# Mutating a minibinder against rice membrane-anchored ubiquitin-fold protein 3

The target is membrane-anchored ubiquitin-fold protein 3 from Oryza: MAGGKEPIEVKFRLFDGTDIGPSKYDPSTTVSALKEFILARWPQDKEITPKTVNDLKLINAGRILENNRTLAESRVPVGEVPGGVITMHVVVRPPQPDKNSEKQLANSPKQNRCGCTIL

The starting binder: QYKVEELFEDASPEEERIFRRLFRRMRRIIIRLLRKGDYEEIDRMLFRVEVDKNYKAFMSQSVSKKVVYTVATLIDKNGNVYIGTMRMRQ

A model of the two together, with the target as the first chain:
């Protein structure tokens, strides 16, 4: 049962600088499976909550990762530094408002203004 | 002194101009921090910038093996997302 492939330790960096993980993943794990793990662990205190895998993009080493490729196929580094944690950036597509977005009254119902920052 | 590579995903010339402007400013900051050896600050930096009234931008960095990766995200008023990346290495 000895495999020559070690698990890859990955953390996911969100827009606000918080991280999900780190956690260890087998190199055969697909990018879409990583996105499912992110969805399941998404912090509840964020303004934007992704609903599906297609709401997320993962970026590693300057490249956007493809859903149907594994970590190994995506050439995510493995084993060069013992205990190294790979950082992947997570980009979330904001919800698409339609023209009947009046249910969002004043962009943030009964809140004071949120300032200039976006997420 | 540093090699800089930029990639833009599905961006029009307008978004590319915005990315290039943002990355030019980010390069100066990153070079200053690299000269100080302050990799923790590079990794920790976050920028949220409104670019005229048409785009909101986010930038963050990570460092791996002496390479600094910047990810920039632009969101237009329709919710479309554009991604630019920059990598800097010696």
């Amino acid at each position: 049962m000895a495999g020559g492939k070690e698990p890859i330790e990955v953390k996911f960096r969100l827009f606000d600088g918080t991280d999900i993980g780190p956690s260890k993943y087998d190199p055969s794990t697909t990018v879409s499976a990583l996105k499912e793990f992110i969805l399941a662990r998404w912090p509840q205190d964020k303004e934007i909550t992704p609903k599906t895998v297609n709401d997320l993009k993962l970026i590693n080493a300057g490249r956007i990762l493809e859903n149907n490729r594994t970590l190994a196929e995506s050439r995510v580094p493995v084993g060069e530094v013992p205990g190294g944690v790979i950082t992947m950036h997570v980009v979330v597509r904001p919800p698409q408002p339609d023209k009947n977005s009046e249910k969002q009254l004043a962009n943030s119902p009964k809140q004071n203004r949120c300032g200039c920052t976006i997420l | 002194q540093y090699k800089v590579e930029e990639l833009f995903e599905d961006a029009s010339p307008e978004e590319e101009r915005i990315f290039r402007r943002l990355f030019r400013r980010m390069r100066r900051i990153i070079i200053r921090l690299l000269r100080k050896g302050d990799y923790e600050e590079i990794d920790r930096m976050l920028f949220r910038v409104e670019v005229d009234k048409n785009y909101k931008a986010f930038m963050s960095q990570s460092v791996s093996k002496k390479v600094v990766y910047t990810v920039a995200t632009l969101i237009d008023k329709n919710g479309n997302v554009y991604i630019g990346t920059m990598r800097m290495r010696q």

All structures and binding effects here are computed predictions rather than measurements.

## p.Asp43Trp + p.Lys56Ile + p.Ser62Asn

Predicted binding by this candidate falls far behind that of the start, which remains the working design. Originally, binder Asp43 forms a salt bridge with target Arg13, while Lys56 and Ser62 rest against target Ile118 and Thr87. The candidate cannot be placed reliably. Losing the charge pair may matter, but three simultaneous mutations obscure the cause.

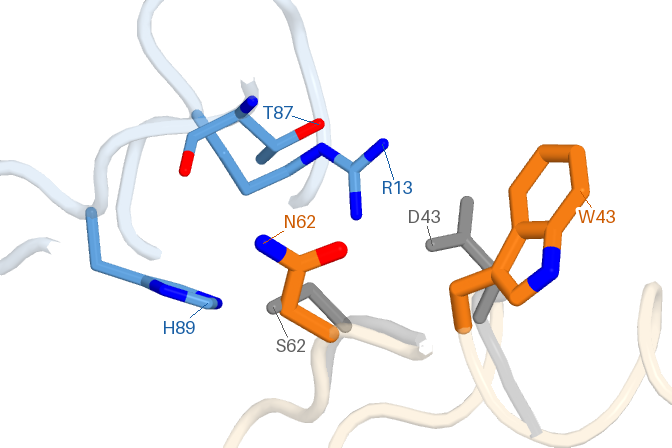
p.Asp43Trp and p.Ser62Asn on the earlier pose, with old side chains gray, new ones orange and target Arg13, Thr87 and His89 blue. These views use one predicted model apiece and draw its polar contacts as dashes; the text goes by what most predictions agree on, which may be fewer bonds.

## p.Lys56Met + p.Gly79Asp

The modelled interface is about as good as the working design's, and neither mutation is kept. Methionine gives up the contact with target Ile118, while Asp79 only grazes target Pro94 and Pro95. Both positions seem peripheral in this pose.

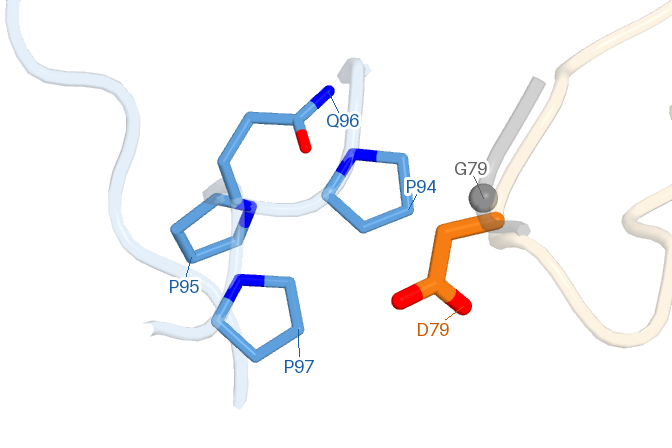
p.Gly79Asp beside target Pro94, Pro95, Gln96 and Pro97.

## p.Gln61Leu + p.Ser62Leu + p.Val71Glu

The expected effect on affinity is strongly detrimental, so the set is dropped. No dependable pose emerges. Binder Val71 normally lies against target Ile59 and His89, where burying a charge could be costly. The leucines also replace polar side chains near target Arg13 and Thr87.

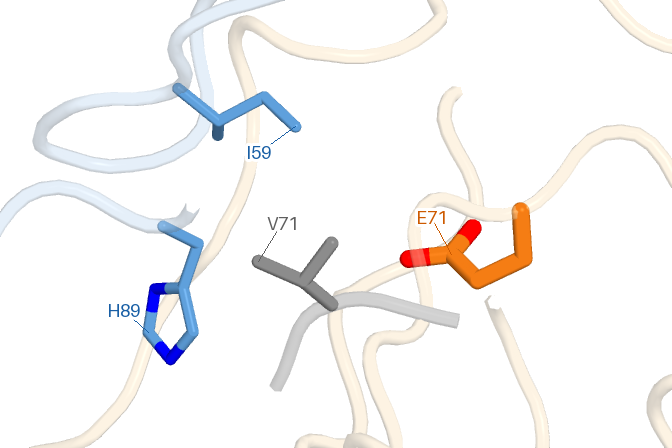
p.Val71Glu on the earlier pose, with target Ile59 and His89.

## p.Ile75Lys

Predicted binding surpasses that of the working design, and Lys75 is carried forward. Isoleucine touches target Pro94, whereas lysine has no steady partner. The binder shifts, bringing Val71 against target Phe15 and Thr73 against target Val91, while its Leu46 and Ile83 lose some contacts. The benefit may come from this repositioning.

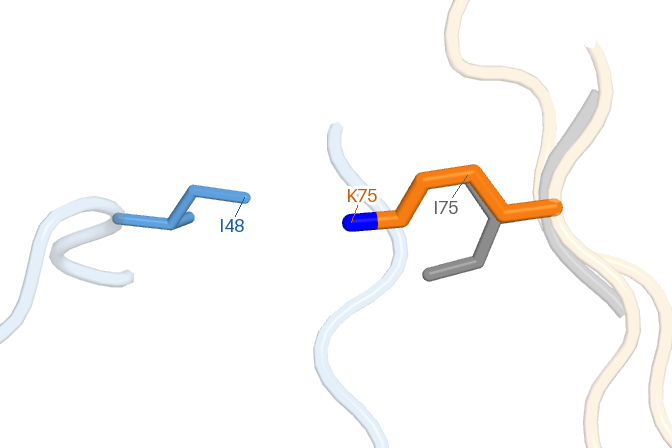
p.Ile75Lys near target Ile48, with the old binder laid onto the new pose.

## p.Glu9Arg + p.Phe58Ala

The computed interface is far worse, and the pair is discarded. In the working design, Glu9 pairs with target Lys57 and Arg93, and Phe58 meets target Phe15. Charge reversal and loss of the aromatic ring could each hurt, though there is no trustworthy pose to inspect.

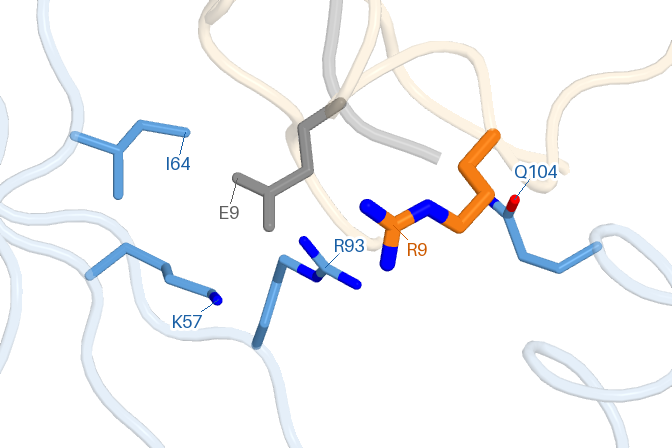
p.Glu9Arg on the earlier pose, near target Lys57, Ile64 and Arg93.

## p.Ser60Thr + p.Val81Pro

A large loss of affinity is predicted, so the working design stands. Binder Ser60 hydrogen-bonds to target His89, and Val81 leans on target Arg93. The candidate has no reliable placement. Proline often disrupts strands, but this pair cannot establish that as the cause.

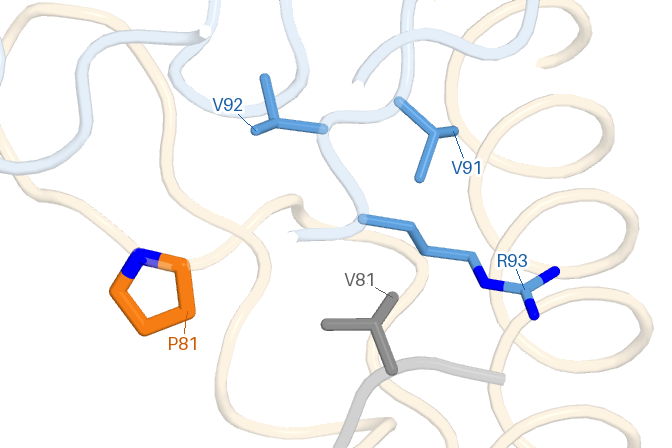
p.Val81Pro on the earlier pose, beside target Val91, Val92 and Arg93.

## p.Lys75Val

Modelled binding trails that of the working design, so lysine stays. Valine restores contact with target Pro94, and binder Leu46 and Ile83 regain target Asp16 and Ile64. This resembles a partial return to the starting pose, though the added contacts do not themselves explain the loss.

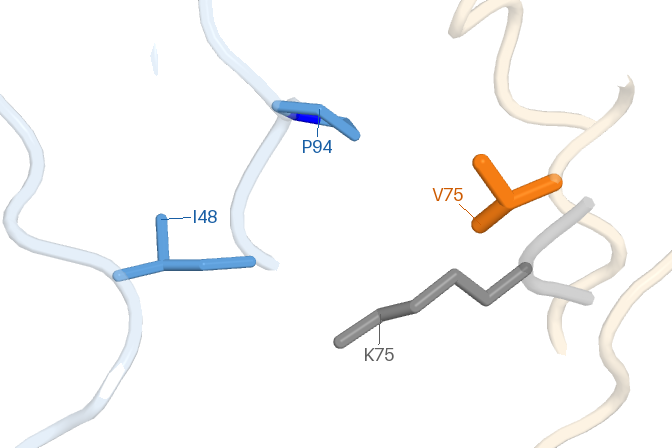
p.Lys75Val with target Ile48 and Pro94.

## p.Ser60Lys

The predicted interface is much poorer, and the mutation is rejected. Lysine still touches target His89 but loses serine's hydrogen bond, and it puts a positive charge close to target Arg13. Repulsion and extra length probably both contribute.

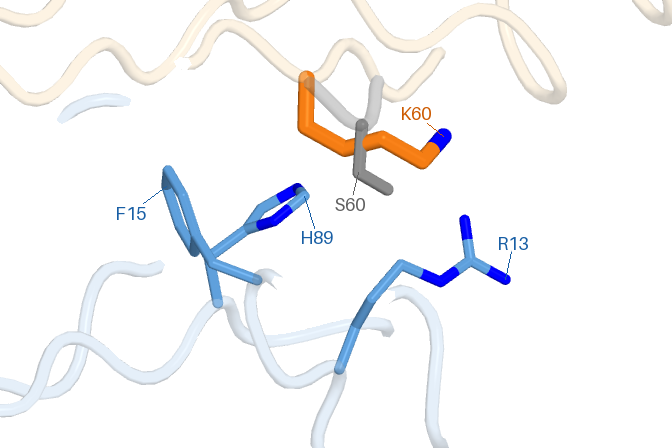
p.Ser60Lys among target Arg13, Phe15 and His89.

## p.Glu9Leu + p.Asp10Pro + p.Leu46Phe

The computed effect on affinity is sharply detrimental, and nothing is kept. Binder Glu9 loses its salt bridges to target Lys57 and Arg93, and Asp10 loses its own to Arg93. Phe46 settles against target Asp16 and Gly17, apparently without compensating.

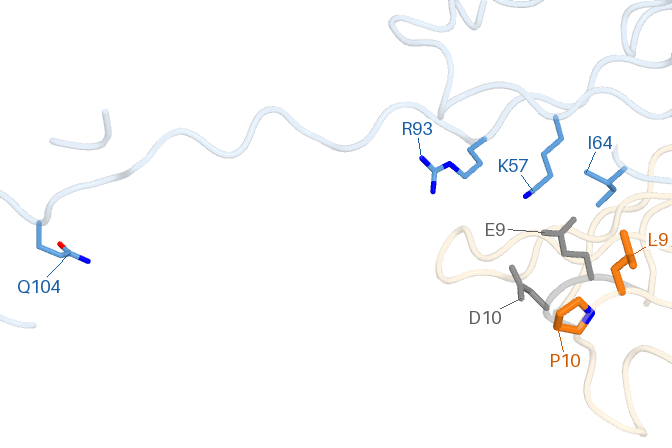
p.Glu9Leu and p.Asp10Pro near target Lys57, Ile64 and Arg93.

## p.Ser60Thr + p.Lys75Ile

This candidate is predicted to bind better and becomes the working design, returning position 75 to isoleucine. Thr60 keeps the hydrogen bond to target His89 and adds packing against target Arg13 and Phe15. Binder Ser62 also gains a bond to His89, while Ile75 has no steady contact. Threonine's extra methyl is a plausible contributor, although it is not isolated. Its acceptance here casts more suspicion on the earlier p.Val81Pro.

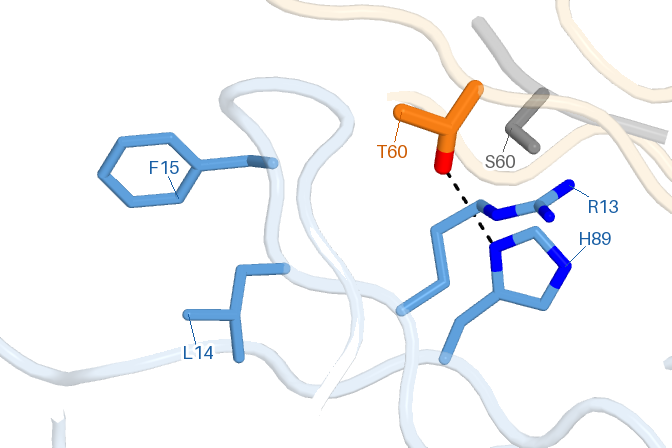
p.Ser60Thr with target Arg13, Leu14, Phe15 and His89.

## p.Asp43Trp + p.Gln61Trp + p.Val71Ser

The modelled interface is far inferior, so all three are dropped. Binder Asp43 and Gln61 both engage target Arg13 beforehand, and Val71 covers target Ile59 and His89. Tryptophans may crowd the arginine and serine may weaken the packing, but no credible pose confirms either.

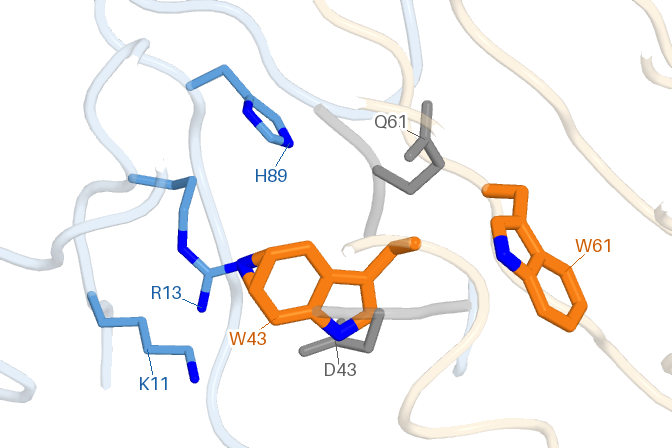
p.Asp43Trp and p.Gln61Trp near target Lys11, Arg13 and His89.

## p.Thr73Leu

Affinity is expected to fall steeply, and threonine stays. Binder Thr73 only brushes target Val91, yet leucine leaves the pose undetermined. The larger side chain may not fit, but the contacts alone do not explain so large a loss.

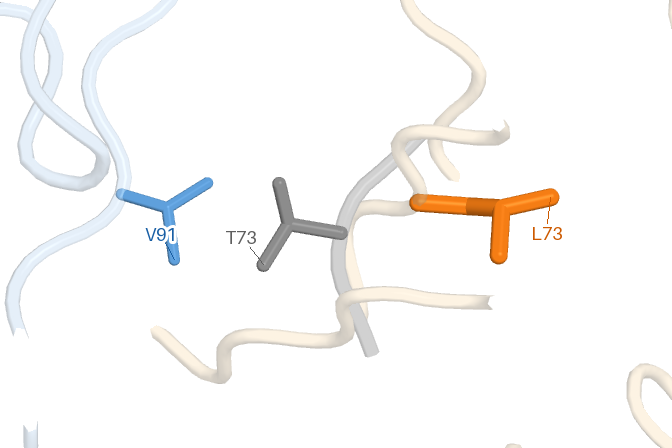
p.Thr73Leu beside target Val91.

## p.Leu46Ala

Predicted binding exceeds that of the working design, and Ala46 is adopted. This loop residue keeps its contact with target Asp16 and adds packing and a backbone-to-backbone hydrogen bond with target Leu119. A smaller side chain may let the target's tail approach. As the pose shifts, binder Ser64 gains a hydrogen bond to target Glu80, and Thr85 loses one to target Gly62.

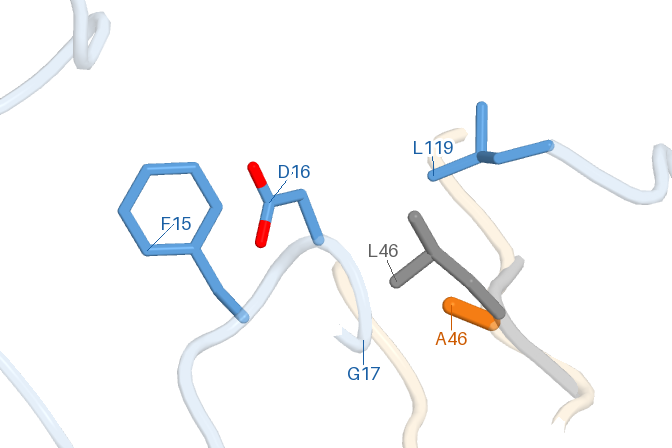
p.Leu46Ala near target Asp16 and Leu119, with the old binder laid onto the new pose.

## p.Leu7Lys + p.Lys56Arg + p.Lys66Gly

The computed interface improves, and all three join the working design. Lys7 hydrogen-bonds to the backbone of target Gly62, which leucine hardly reaches. Arg56 preserves lysine's salt bridge to target Glu47 and adds contact with target Ile48. Position 66 has no stable partner either way. The new contacts could explain the gain, but credit cannot be divided.

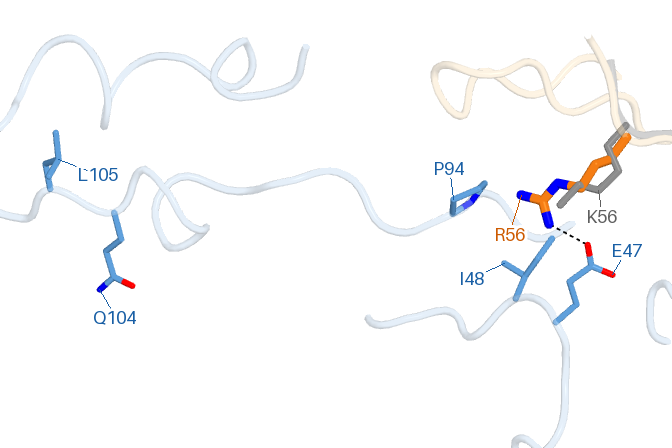
p.Lys56Arg with target Glu47, Ile48 and Pro94.

## p.Tyr69Ile

Little effect on affinity is expected, so tyrosine remains. Both side chains sit against target Ala61, suggesting that the ring is dispensable. New contacts from binder Lys65 to target Gly79 and Val81 bring no evident net benefit.

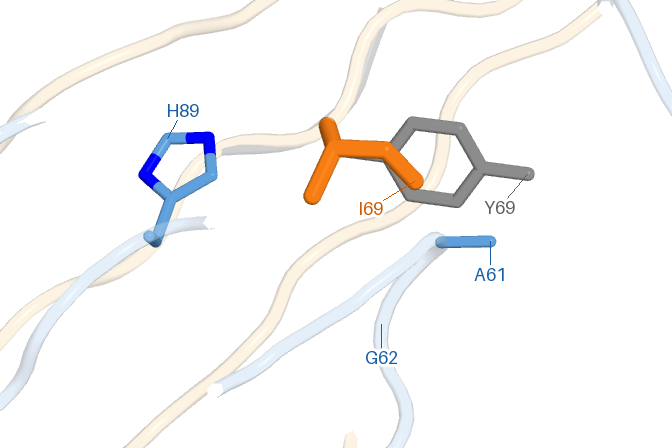
p.Tyr69Ile near target Ala61, Gly62 and His89.

## p.Glu9Leu

Predicted binding resembles that of the working design, which keeps Glu9. By now glutamate lies against target Ile64 without its earlier salt bridges, and leucine does likewise. The value of charge here probably depends on the pose, so this does not clear leucine in the earlier triple mutant.

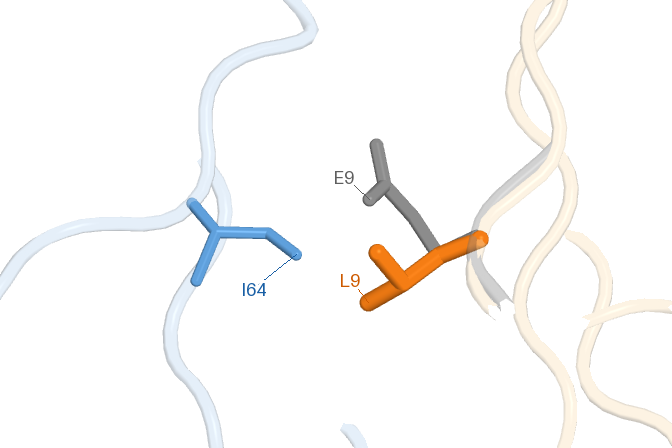
p.Glu9Leu beside target Ile64, with the old binder laid onto the new pose.

## p.Asp43Ser + p.Phe58Asp + p.Val71Leu

The modelled interface is worse, and the set is not kept. Ser43 hydrogen-bonds to target Arg13 but cannot form the salt bridge. Asp58 still touches target Phe15 but loses Glu47 and Ile48. Leu71 extends its packing to target Val91, seemingly too little to offset these losses.

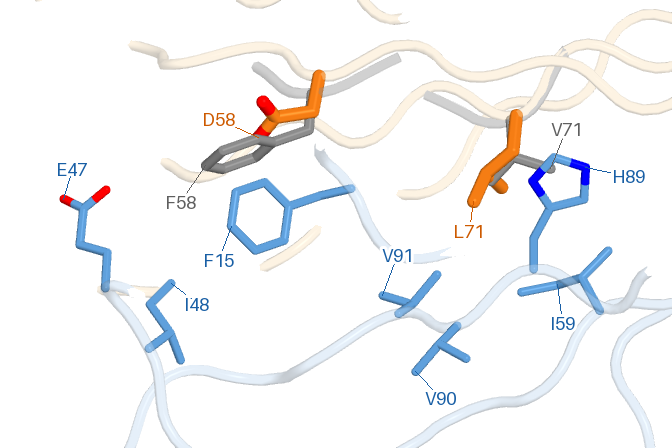
p.Val71Leu and p.Phe58Asp with target Phe15, Glu47, Ile48, Ile59, His89 and Val91.

## What the target wants from a binder

The best design carries p.Leu7Lys + p.Leu46Ala + p.Lys56Arg + p.Ser60Thr + p.Lys66Gly. Its interface is confidently modelled, and its predicted binding is far better than the start's.

Its sequence: QYKVEEKFEDASPEEERIFRRLFRRMRRIIIRLLRKGDYEEIDRMAFRVEVDKNYRAFMTQSVSKGVVYTVATLIDKNGNVYIGTMRMRQ

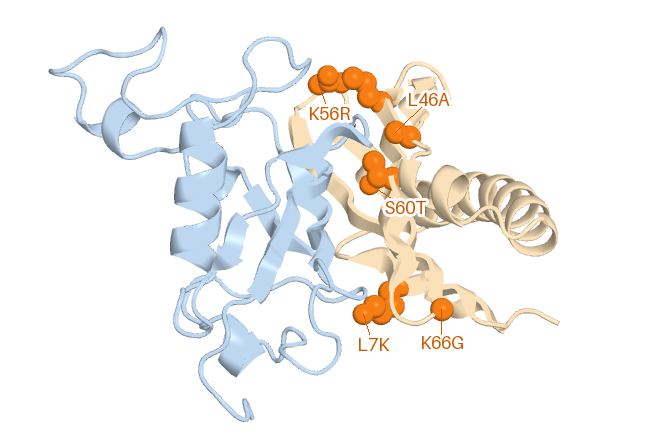
The final complex, with the target pale blue, the binder pale orange and side chains that differ from the start as orange spheres.

The predictions favor binder strands that cover the target's sheet with hydrophobic side chains: Phe58 on target Phe15 and Ile48, Val71 on target Ile59 and His89, and Ile83 on target Val91. Small hydroxyl residues at binder positions 60 and 62 suit target His89.

Around that core, they favor complementary charges, with Asp43 facing target Arg13, and Arg48 and Arg56 facing target Glu47. A small residue suits binder position 46, and a hydrogen-bond donor may help at 7. Positions 9 and 69 tolerate aliphatic replacements in the final design.

They argue directly against lysine at 60 and leucine at 73. Less certainly, since these mutations come in groups, they disfavor tryptophan at 43, losing the ring at 58, polar residues at 71 and proline at 81.